An aspartate on one of the target's helices lies at the heart of this site, with acidic neighbours and small hydrophobic residues along the same helix and arginines nearby. The target is a Clp R domain-containing protein from Nocardia uniformis, and the binder is an antibody Fv. All structures and outcomes here are computed by a structure prediction model, so real binding may differ.

Target sequence: MTTVPPAANDATSEPRRDVCSPELLRLLDDALAVADSGGAEQVGIEHIVLAMLLHTRNIPIPALLDIGLDPTIAFARLAEFARREMETRCLTT

Starting Fv: VH: EVQLVESGGGLVQPGGSLRLSCAASGFTLSRYEMSWVRQAPGKGLEWVANIYRYFDITYYLDSLKGRFTISRDNAKNSLYLQMNSLRAEDTAVYYCARDPPYLFDEDNPWGQGTLVTVSS VL: DIQMTQSPSSLSASVGDRVTITCRASQGYNTDLAWYQQKPGKAPKLLLYATSIRQSGVPSRFSGSGSGTDFTLTISSLQPEDFATYYCQQDDYESETFGQGTKVEIK

Modelled complex:
Amino acid sequence: MTTVPPAANDATSEPRRDVCSPELLRLLDDALAVADSGGAEQVGIEHIVLAMLLHTRNIPIPALLDIGLDPTIAFARLAEFARREMETRCLTT
Amino acid sequence: EVQLVESGGGLVQPGGSLRLSCAASGFTLSRYEMSWVRQAPGKGLEWVANIYRYFDITYYLDSLKGRFTISRDNAKNSLYLQMNSLRAEDTAVYYCARDPPYLFDEDNPWGQGTLVTVSS
Amino acid sequence: DIQMTQSPSSLSASVGDRVTITCRASQGYNTDLAWYQQKPGKAPKLLLYATSIRQSGVPSRFSGSGSGTDFTLTISSLQPEDFATYYCQQDDYESETFGQGTKVEIK
Repeated sequence: MTTVPPAANDATSEPRRDVCSPELLRLLDDALAVADSGGAEQVGIEHIVLAMLLHTRNIPIPALLDIGLDPTIAFARLAEFARREMETRCLTT
Repeated sequence: EVQLVESGGGLVQPGGSLRLSCAASGFTLSRYEMSWVRQAPGKGLEWVANIYRYFDITYYLDSLKGRFTISRDNAKNSLYLQMNSLRAEDTAVYYCARDPPYLFDEDNPWGQGTLVTVSS
Repeated sequence: DIQMTQSPSSLSASVGDRVTITCRASQGYNTDLAWYQQKPGKAPKLLLYATSIRQSGVPSRFSGSGSGTDFTLTISSLQPEDFATYYCQQDDYESETFGQGTKVEIK
């Protein structure tokens, strides 16, 4: 049996799990997938925004509802728009 | 042409171990969230574990934590499930599957399943 | 850990009927919910993802809706090939959860 901890989150190249919430780690993973699908050389803020719009699990909906905002309809429409935009960019590149 | 093929199932005694393998072809496994899902005979689907695309972060059904380990080998384009301390209630068909599509109208491949039987 | 409860556990219906299956999450406002169809001896087949988006090749008689904790799969006019077991699946940040399934049988 190896004594090495799981290598999945080696600190040399990945966000540290001990200072990032599970929600943030999922968001970053989703953002990397968006960037890769669109052929981007770098992950940018736009990929984080798209990851939030495409997966409502990445949006703090309970906190928004606490202040009287119910974004679910708007998010559904924006998520569909974002998905179509990624398909179009993939086809043109 | 996108395929997942599980192997490694079989008969094992309680307390024993098995390692399941899932070979992917037609796509790059590391670009997708991957899961193991099991189905006991005559029962519903039960998610077992998943692994993230880029950070190799893993999550497990709470009751299986510490006994089962999901991993992958990107060079071999393969997913694994190490199952230890097996119990009769672990008897099921085990599927590997790509998680639902995210951005594009892509396939959602599942393997054919491999049967694990834990019995004395 | 989110629990997913499907209703009904089984139903009998005739070809042409409108069928509605519901799925309730124990918590959360996750719209990233999937629906699967499974026939005996086969792996599940994805029907819908992101609550309402049909997978390619899925007939338009399948539709999904819902928000918050309550989600619905509707088959607008049941066909002979639709007799199967249906599962919902929700993804959250640390786990994925299937509903217990709904068996749709011929009346």

That aspartate is the target's Asp29, which faces CDR-H2. Binder residues are marked VH or VL, and unmarked residues are the target's. Numbering runs sequentially along each chain. Each variant is made from, and compared with, the incumbent, the best design so far.

## Variant 1

VH Arg31Asp replaces a CDR-H1 arginine that forms a salt bridge with Asp36. The edit is predicted to be harmful. No reliable pose emerges, plausibly because an attractive charge pair becomes a repulsive one.

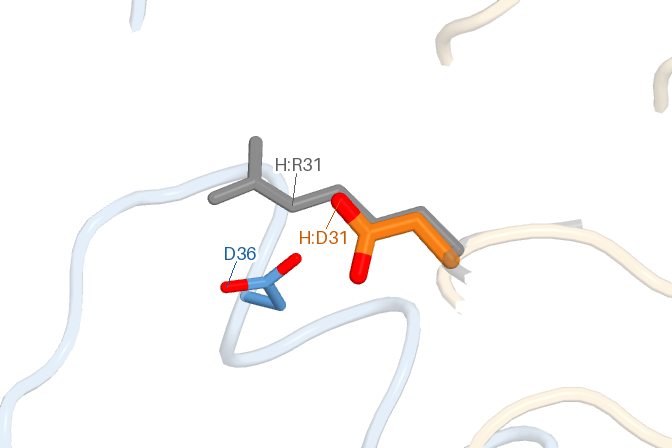
VH Arg31Asp overlaid on the incumbent's pose near Asp36, with the old side chain gray, the new one orange and target residues blue. The close-ups each come from a single predicted structure, whose polar contacts are dashed; a bond that most other predictions lack is treated as absent in the text.

## Variant 2

VH Tyr102Phe removes the hydroxyl from a CDR-H3 ring resting on Asp30 and His55. This is predicted to be helpful, and the variant becomes the incumbent. The ring keeps both contacts and adds Ala33 and Val34, although VH Leu103 loosens from Leu54. A nonpolar ring probably settles more easily against this hydrophobic patch.

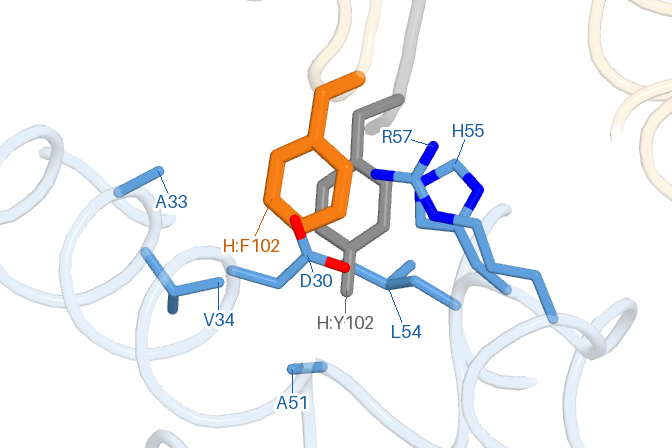
VH Tyr102Phe among Asp30, Ala33, Val34 and His55.

## Variant 3

The edits are VH Tyr52Trp + VH Leu103Pro + VL Asn30Asp + VL Thr31Pro. VH Tyr52 lies against Arg26 and Asp29, and VL Thr31 touches Ala76 and makes a backbone hydrogen bond with Thr56. The other two only graze the target.

The set is predicted to be harmful, and its placement is uncertain. Two new prolines could distort the loops, but no edit is isolated.

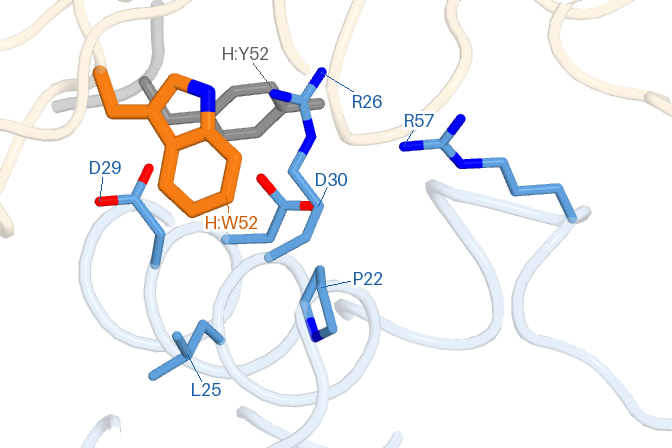
VH Tyr52Trp near Arg26 and Asp29.

## Variant 4

VH Tyr52Arg + VH Arg53Lys + VH Phe55Tyr + VH Tyr59Val rework CDR-H2. VH Tyr52, VH Arg53 and VH Phe55 all contact Asp29, with the arginine forming salt bridges to it and Asp30, and the phenylalanine also covering Arg17, Leu28 and Leu32. VH Tyr59 brushes Pro22 and Arg26.

Together they are predicted to be harmful. VH Arg52 pairs with Asp30, VH Lys53 turns to Asp36, VH Tyr55 stays on the leucines and VH Val59 loses contact. The new salt bridges may not repay the weakened hold on Asp29.

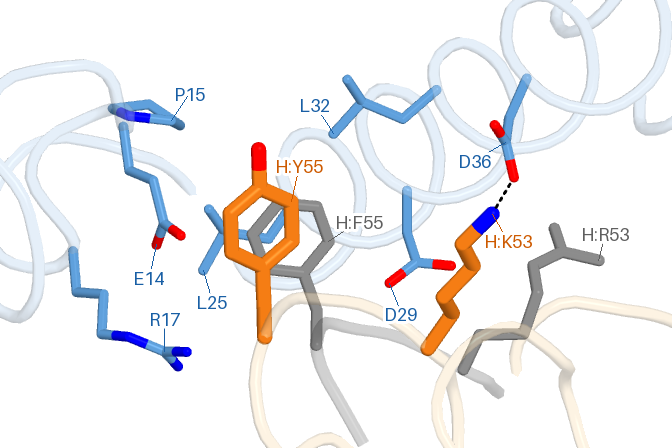
VH Phe55Tyr + VH Arg53Lys near Asp29, Leu32 and Asp36.

## Variant 5

This variant carries VH Tyr59Ala + VH Phe104Tyr + VL Asp91Thr + VL Tyr93Phe. Besides the light contacts of VH Tyr59, VH Phe104 rests on Arg83, Met86 and Glu87, VL Asp91 pairs with Arg57, and VL Tyr93 touches Glu23, Arg26 and Pro62.

It is predicted to be very harmful, with no dependable pose. Losing the Arg57 salt bridge is one possible cause.

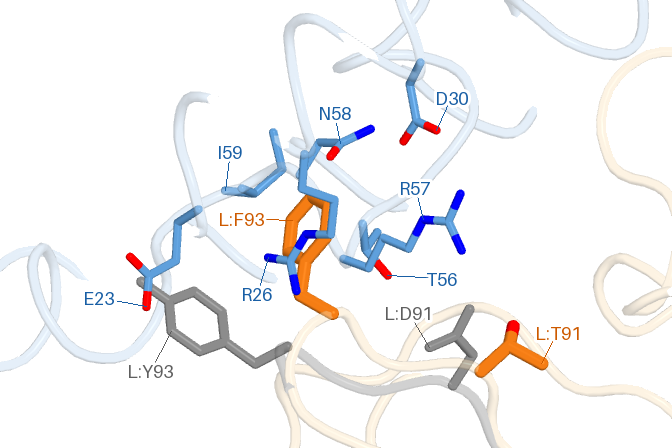
VL Tyr93Phe + VL Asp91Thr overlaid on the incumbent's pose near Glu23, Arg26 and Arg57.

## Variant 6

VH Arg31Ser + VH Arg53Pro + VL Asp32Ser + VL Glu94Tyr change four charged residues. The arginines pair with Asp36, Asp29 and Asp30. VL Asp32 bonds to His55 and Arg83, while VL Glu94 sits near the like-charged Glu23.

The combination is predicted to be severely harmful. The model cannot place the Fv with confidence, perhaps because both arginines facing the acidic helix are gone.

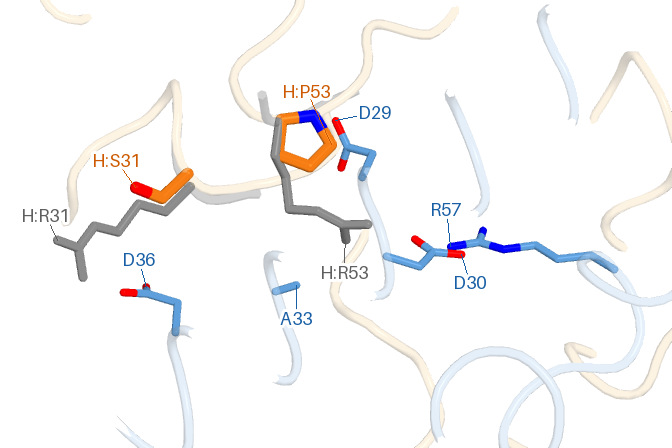
VH Arg53Pro + VH Arg31Ser overlaid on the incumbent's pose beside Asp29, Asp30 and Asp36.

## Variant 7

In VH Glu33Asp + VH Tyr52Pro + VH Arg53Pro + VH Tyr54Gly, the first edit shortens a CDR-H1 glutamate that pairs with Arg57 but lies near Asp30. The others replace residues around Asp29, including VH Tyr54, which also covers Leu32 and Ala33.

The result is predicted to be very harmful, and no clear pose forms. Prolines and glycine likely reshape CDR-H2 as well as stripping its contacts.

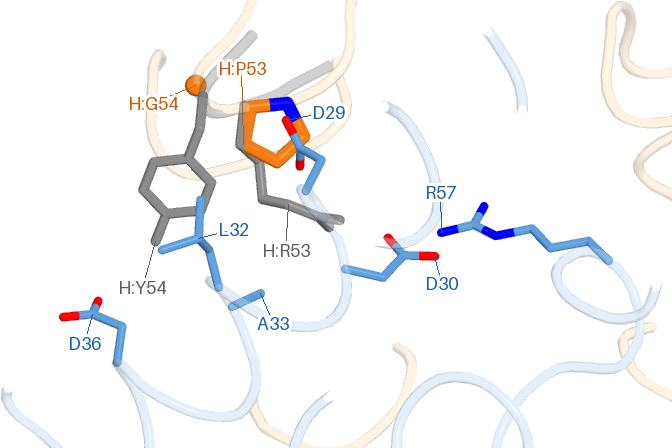
VH Arg53Pro + VH Tyr54Gly overlaid on the incumbent's pose near Asp29, Leu32 and Ala33.

## Variant 8

VH Arg31Leu + VH Tyr54Gln + VH Phe55Ser + VH Leu103Arg replace the partner of Asp36, both rings over Leu32, and a leucine skimming Ala33, Ser37, Leu54 and Met86. These edits are predicted to be strongly harmful. The binding mode is unresolved, possibly because a salt bridge and hydrophobic cover disappear together.

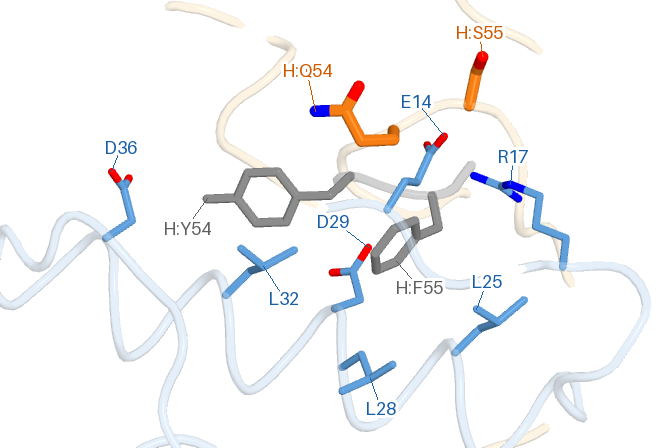
VH Phe55Ser + VH Tyr54Gln overlaid on the incumbent's pose near Leu28, Asp29 and Leu32.

## Variant 9

VH Tyr54Phe + VH Phe55Ile + VL Asp32Leu + VL Ile53Tyr alter those same rings, the aspartate bonded to His55 and Arg83, and a CDR-L2 isoleucine against Arg83. This mostly hydrophobic set is predicted to be harmful. With no trustworthy pose, the contacts cannot say why.

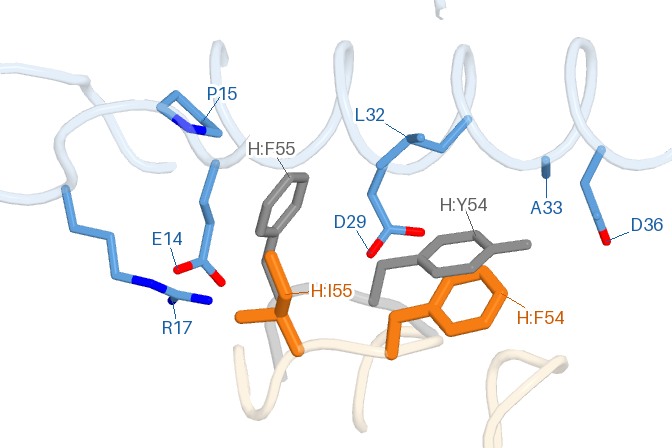
VH Phe55Ile + VH Tyr54Phe overlaid on the incumbent's pose near Arg17, Asp29 and Leu32.

## Variant 10

VH Phe55Asn alone removes the ring lying on Arg17, Leu28, Asp29 and Leu32. It is predicted to be harmless, though no improvement, so the incumbent stays. The asparagine hydrogen-bonds to Arg17 and the backbone of Leu25, and VL Thr31 gains bonds to Leu54 and Thr72. These polar contacts may offset the lost packing.

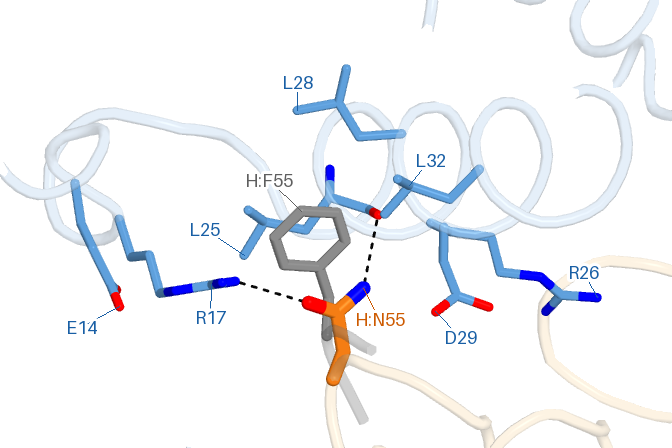
VH Phe55Asn near Arg17, Leu25 and Leu28.

## Variant 11

Next come VH Glu33Leu + VH Arg53Pro + VH Phe104Tyr + VL Thr31Gly. The old residues meet, respectively, Arg57, the Asp29 and Asp30 pair, the helix around Met86, and Thr56.

The variant is predicted to be very harmful and has no settled pose. VH Arg53Pro, shared with variants 6 and 7, is a suspect, though never tested alone.

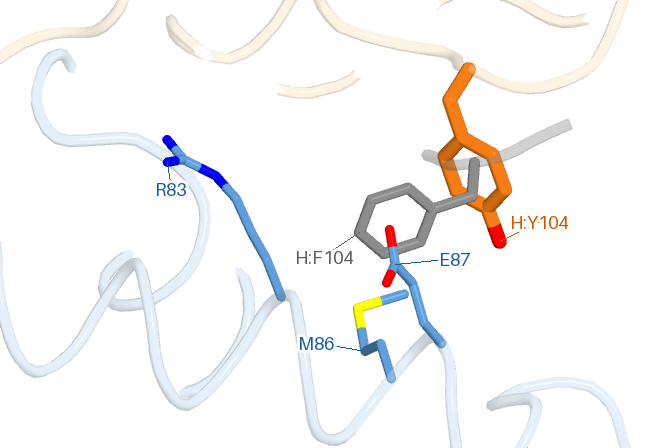
VH Phe104Tyr overlaid on the incumbent's pose beside Arg83, Met86 and Glu87.

## Variant 12

VL Asn30Thr changes a CDR-L1 residue that just reaches Thr56. The swap is predicted to be harmless, without displacing the incumbent. Threonine only brushes Leu54, Thr56 and Thr72, suggesting that this position contributes little.

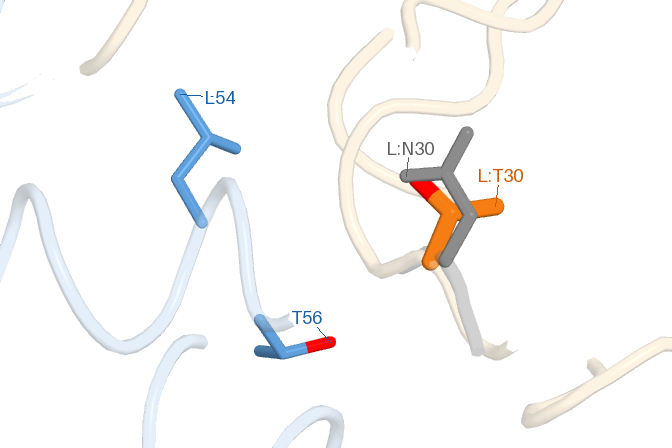
VL Asn30Thr near Leu54 and Thr56, with the incumbent overlaid on the new pose.

## Variant 13

VH Pro101Val edits a CDR-H3 proline with no lasting target contact. It is predicted to be harmful. Valine makes no steady contact either, so the interface offers no explanation. The proline may brace the loop for its neighbours.

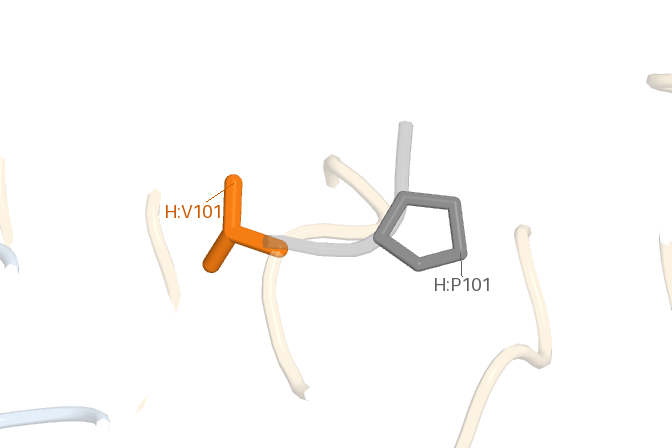
VH Pro101Val, with the incumbent overlaid on the new pose and no target residue close enough to draw.

## Variant 14

VH Arg53Pro + VH Tyr54Glu + VH Phe104Pro + VL Thr31Tyr replace two partners of Asp29, the ring on Met86 and the threonine at Thr56. The change is predicted to be severely harmful, leaving the pose undetermined. Removing a positive charge and adding a negative one beside the aspartates probably contributes.

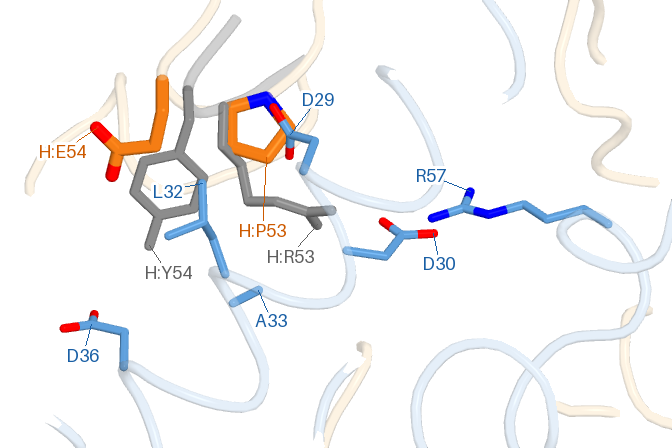
VH Tyr54Glu + VH Arg53Pro overlaid on the incumbent's pose near Asp29, Asp30 and Asp36.

## Variant 15

The edits are VH Glu33Lys + VH Phe104Tyr + VL Asp32Thr + VL Tyr93His. VH Glu33 lies between Asp30 and Arg57, VH Phe104 rests on Arg83, Met86 and Glu87, VL Asp32 bonds to His55 and Arg83, and VL Tyr93 touches Glu23, Arg26 and Pro62.

This set is predicted to be very helpful and becomes the incumbent. VH Lys33 makes no steady contact, but the like-charge pairing with Asp30 is gone. VH Tyr104 reaches Ser37 and Gly38 while keeping Arg83 and Met86. VL Thr32 sits against Leu54 and Phe75, and VL His93 against Leu54 and His55, retaining a backbone hydrogen bond with Arg26.

Less repulsion and better cover of Leu54 may explain the gain. No single edit can be credited, and VH Phe104Tyr also appears in two variants that fare far worse.

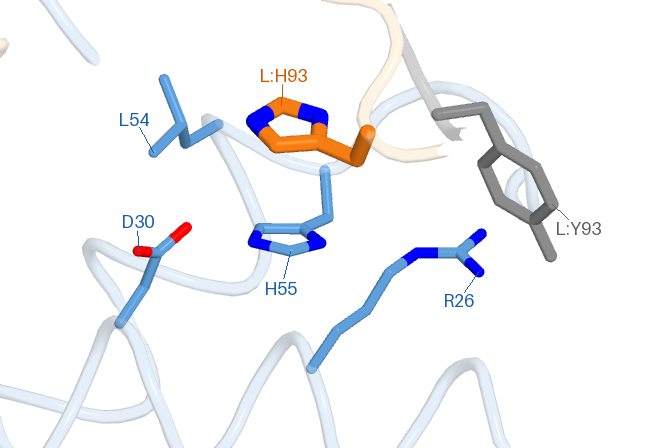
VL Tyr93His near Arg26, Leu54 and His55, with the previous incumbent overlaid on the new pose.

## The resulting design

Variant 15, which also carries VH Tyr102Phe, is the best overall. It is predicted to be far better than the start, with a moderately confident interface.

Final Fv: VH: EVQLVESGGGLVQPGGSLRLSCAASGFTLSRYKMSWVRQAPGKGLEWVANIYRYFDITYYLDSLKGRFTISRDNAKNSLYLQMNSLRAEDTAVYYCARDPPFLYDEDNPWGQGTLVTVSS VL: DIQMTQSPSSLSASVGDRVTITCRASQGYNTTLAWYQQKPGKAPKLLLYATSIRQSGVPSRFSGSGSGTDFTLTISSLQPEDFATYYCQQDDHESETFGQGTKVEIK

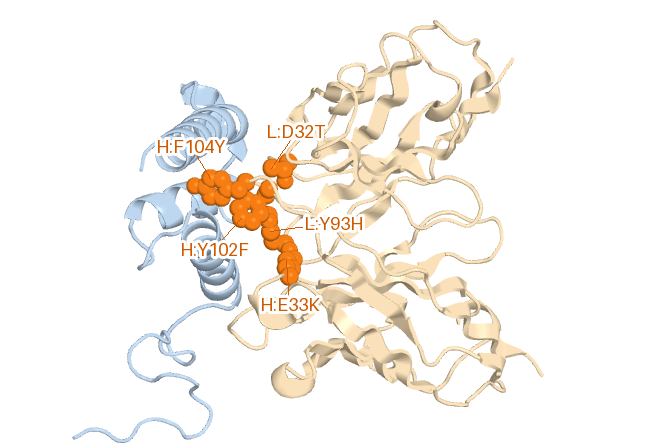
The final complex, with the target pale blue, the binder pale orange and the changed side chains as orange spheres.

## What the target wants

Along the acidic helix, the predictions favor arginine at VH 31 for Asp36, and VH Tyr52, VH Arg53 and VH Tyr54 around Asp29. VH 55 accepts either phenylalanine or a hydrogen-bonding asparagine.

For the hydrophobic surface around Val34 and Leu54, they favor phenylalanine over tyrosine at VH 102, the only gain traced to one edit. As a group, they also favor lysine at VH 33, tyrosine at VH 104 against Met86, and threonine at VL 32 with histidine at VL 93 over Leu54. Acidic CDR-L3 residues complement Arg26 and Arg57.

The predictions argue against an acid at VH 31, valine in place of VH Pro101, and broad rewrites of CDR-H2. New prolines in the contact loops also fare poorly, though they are only tested alongside other edits.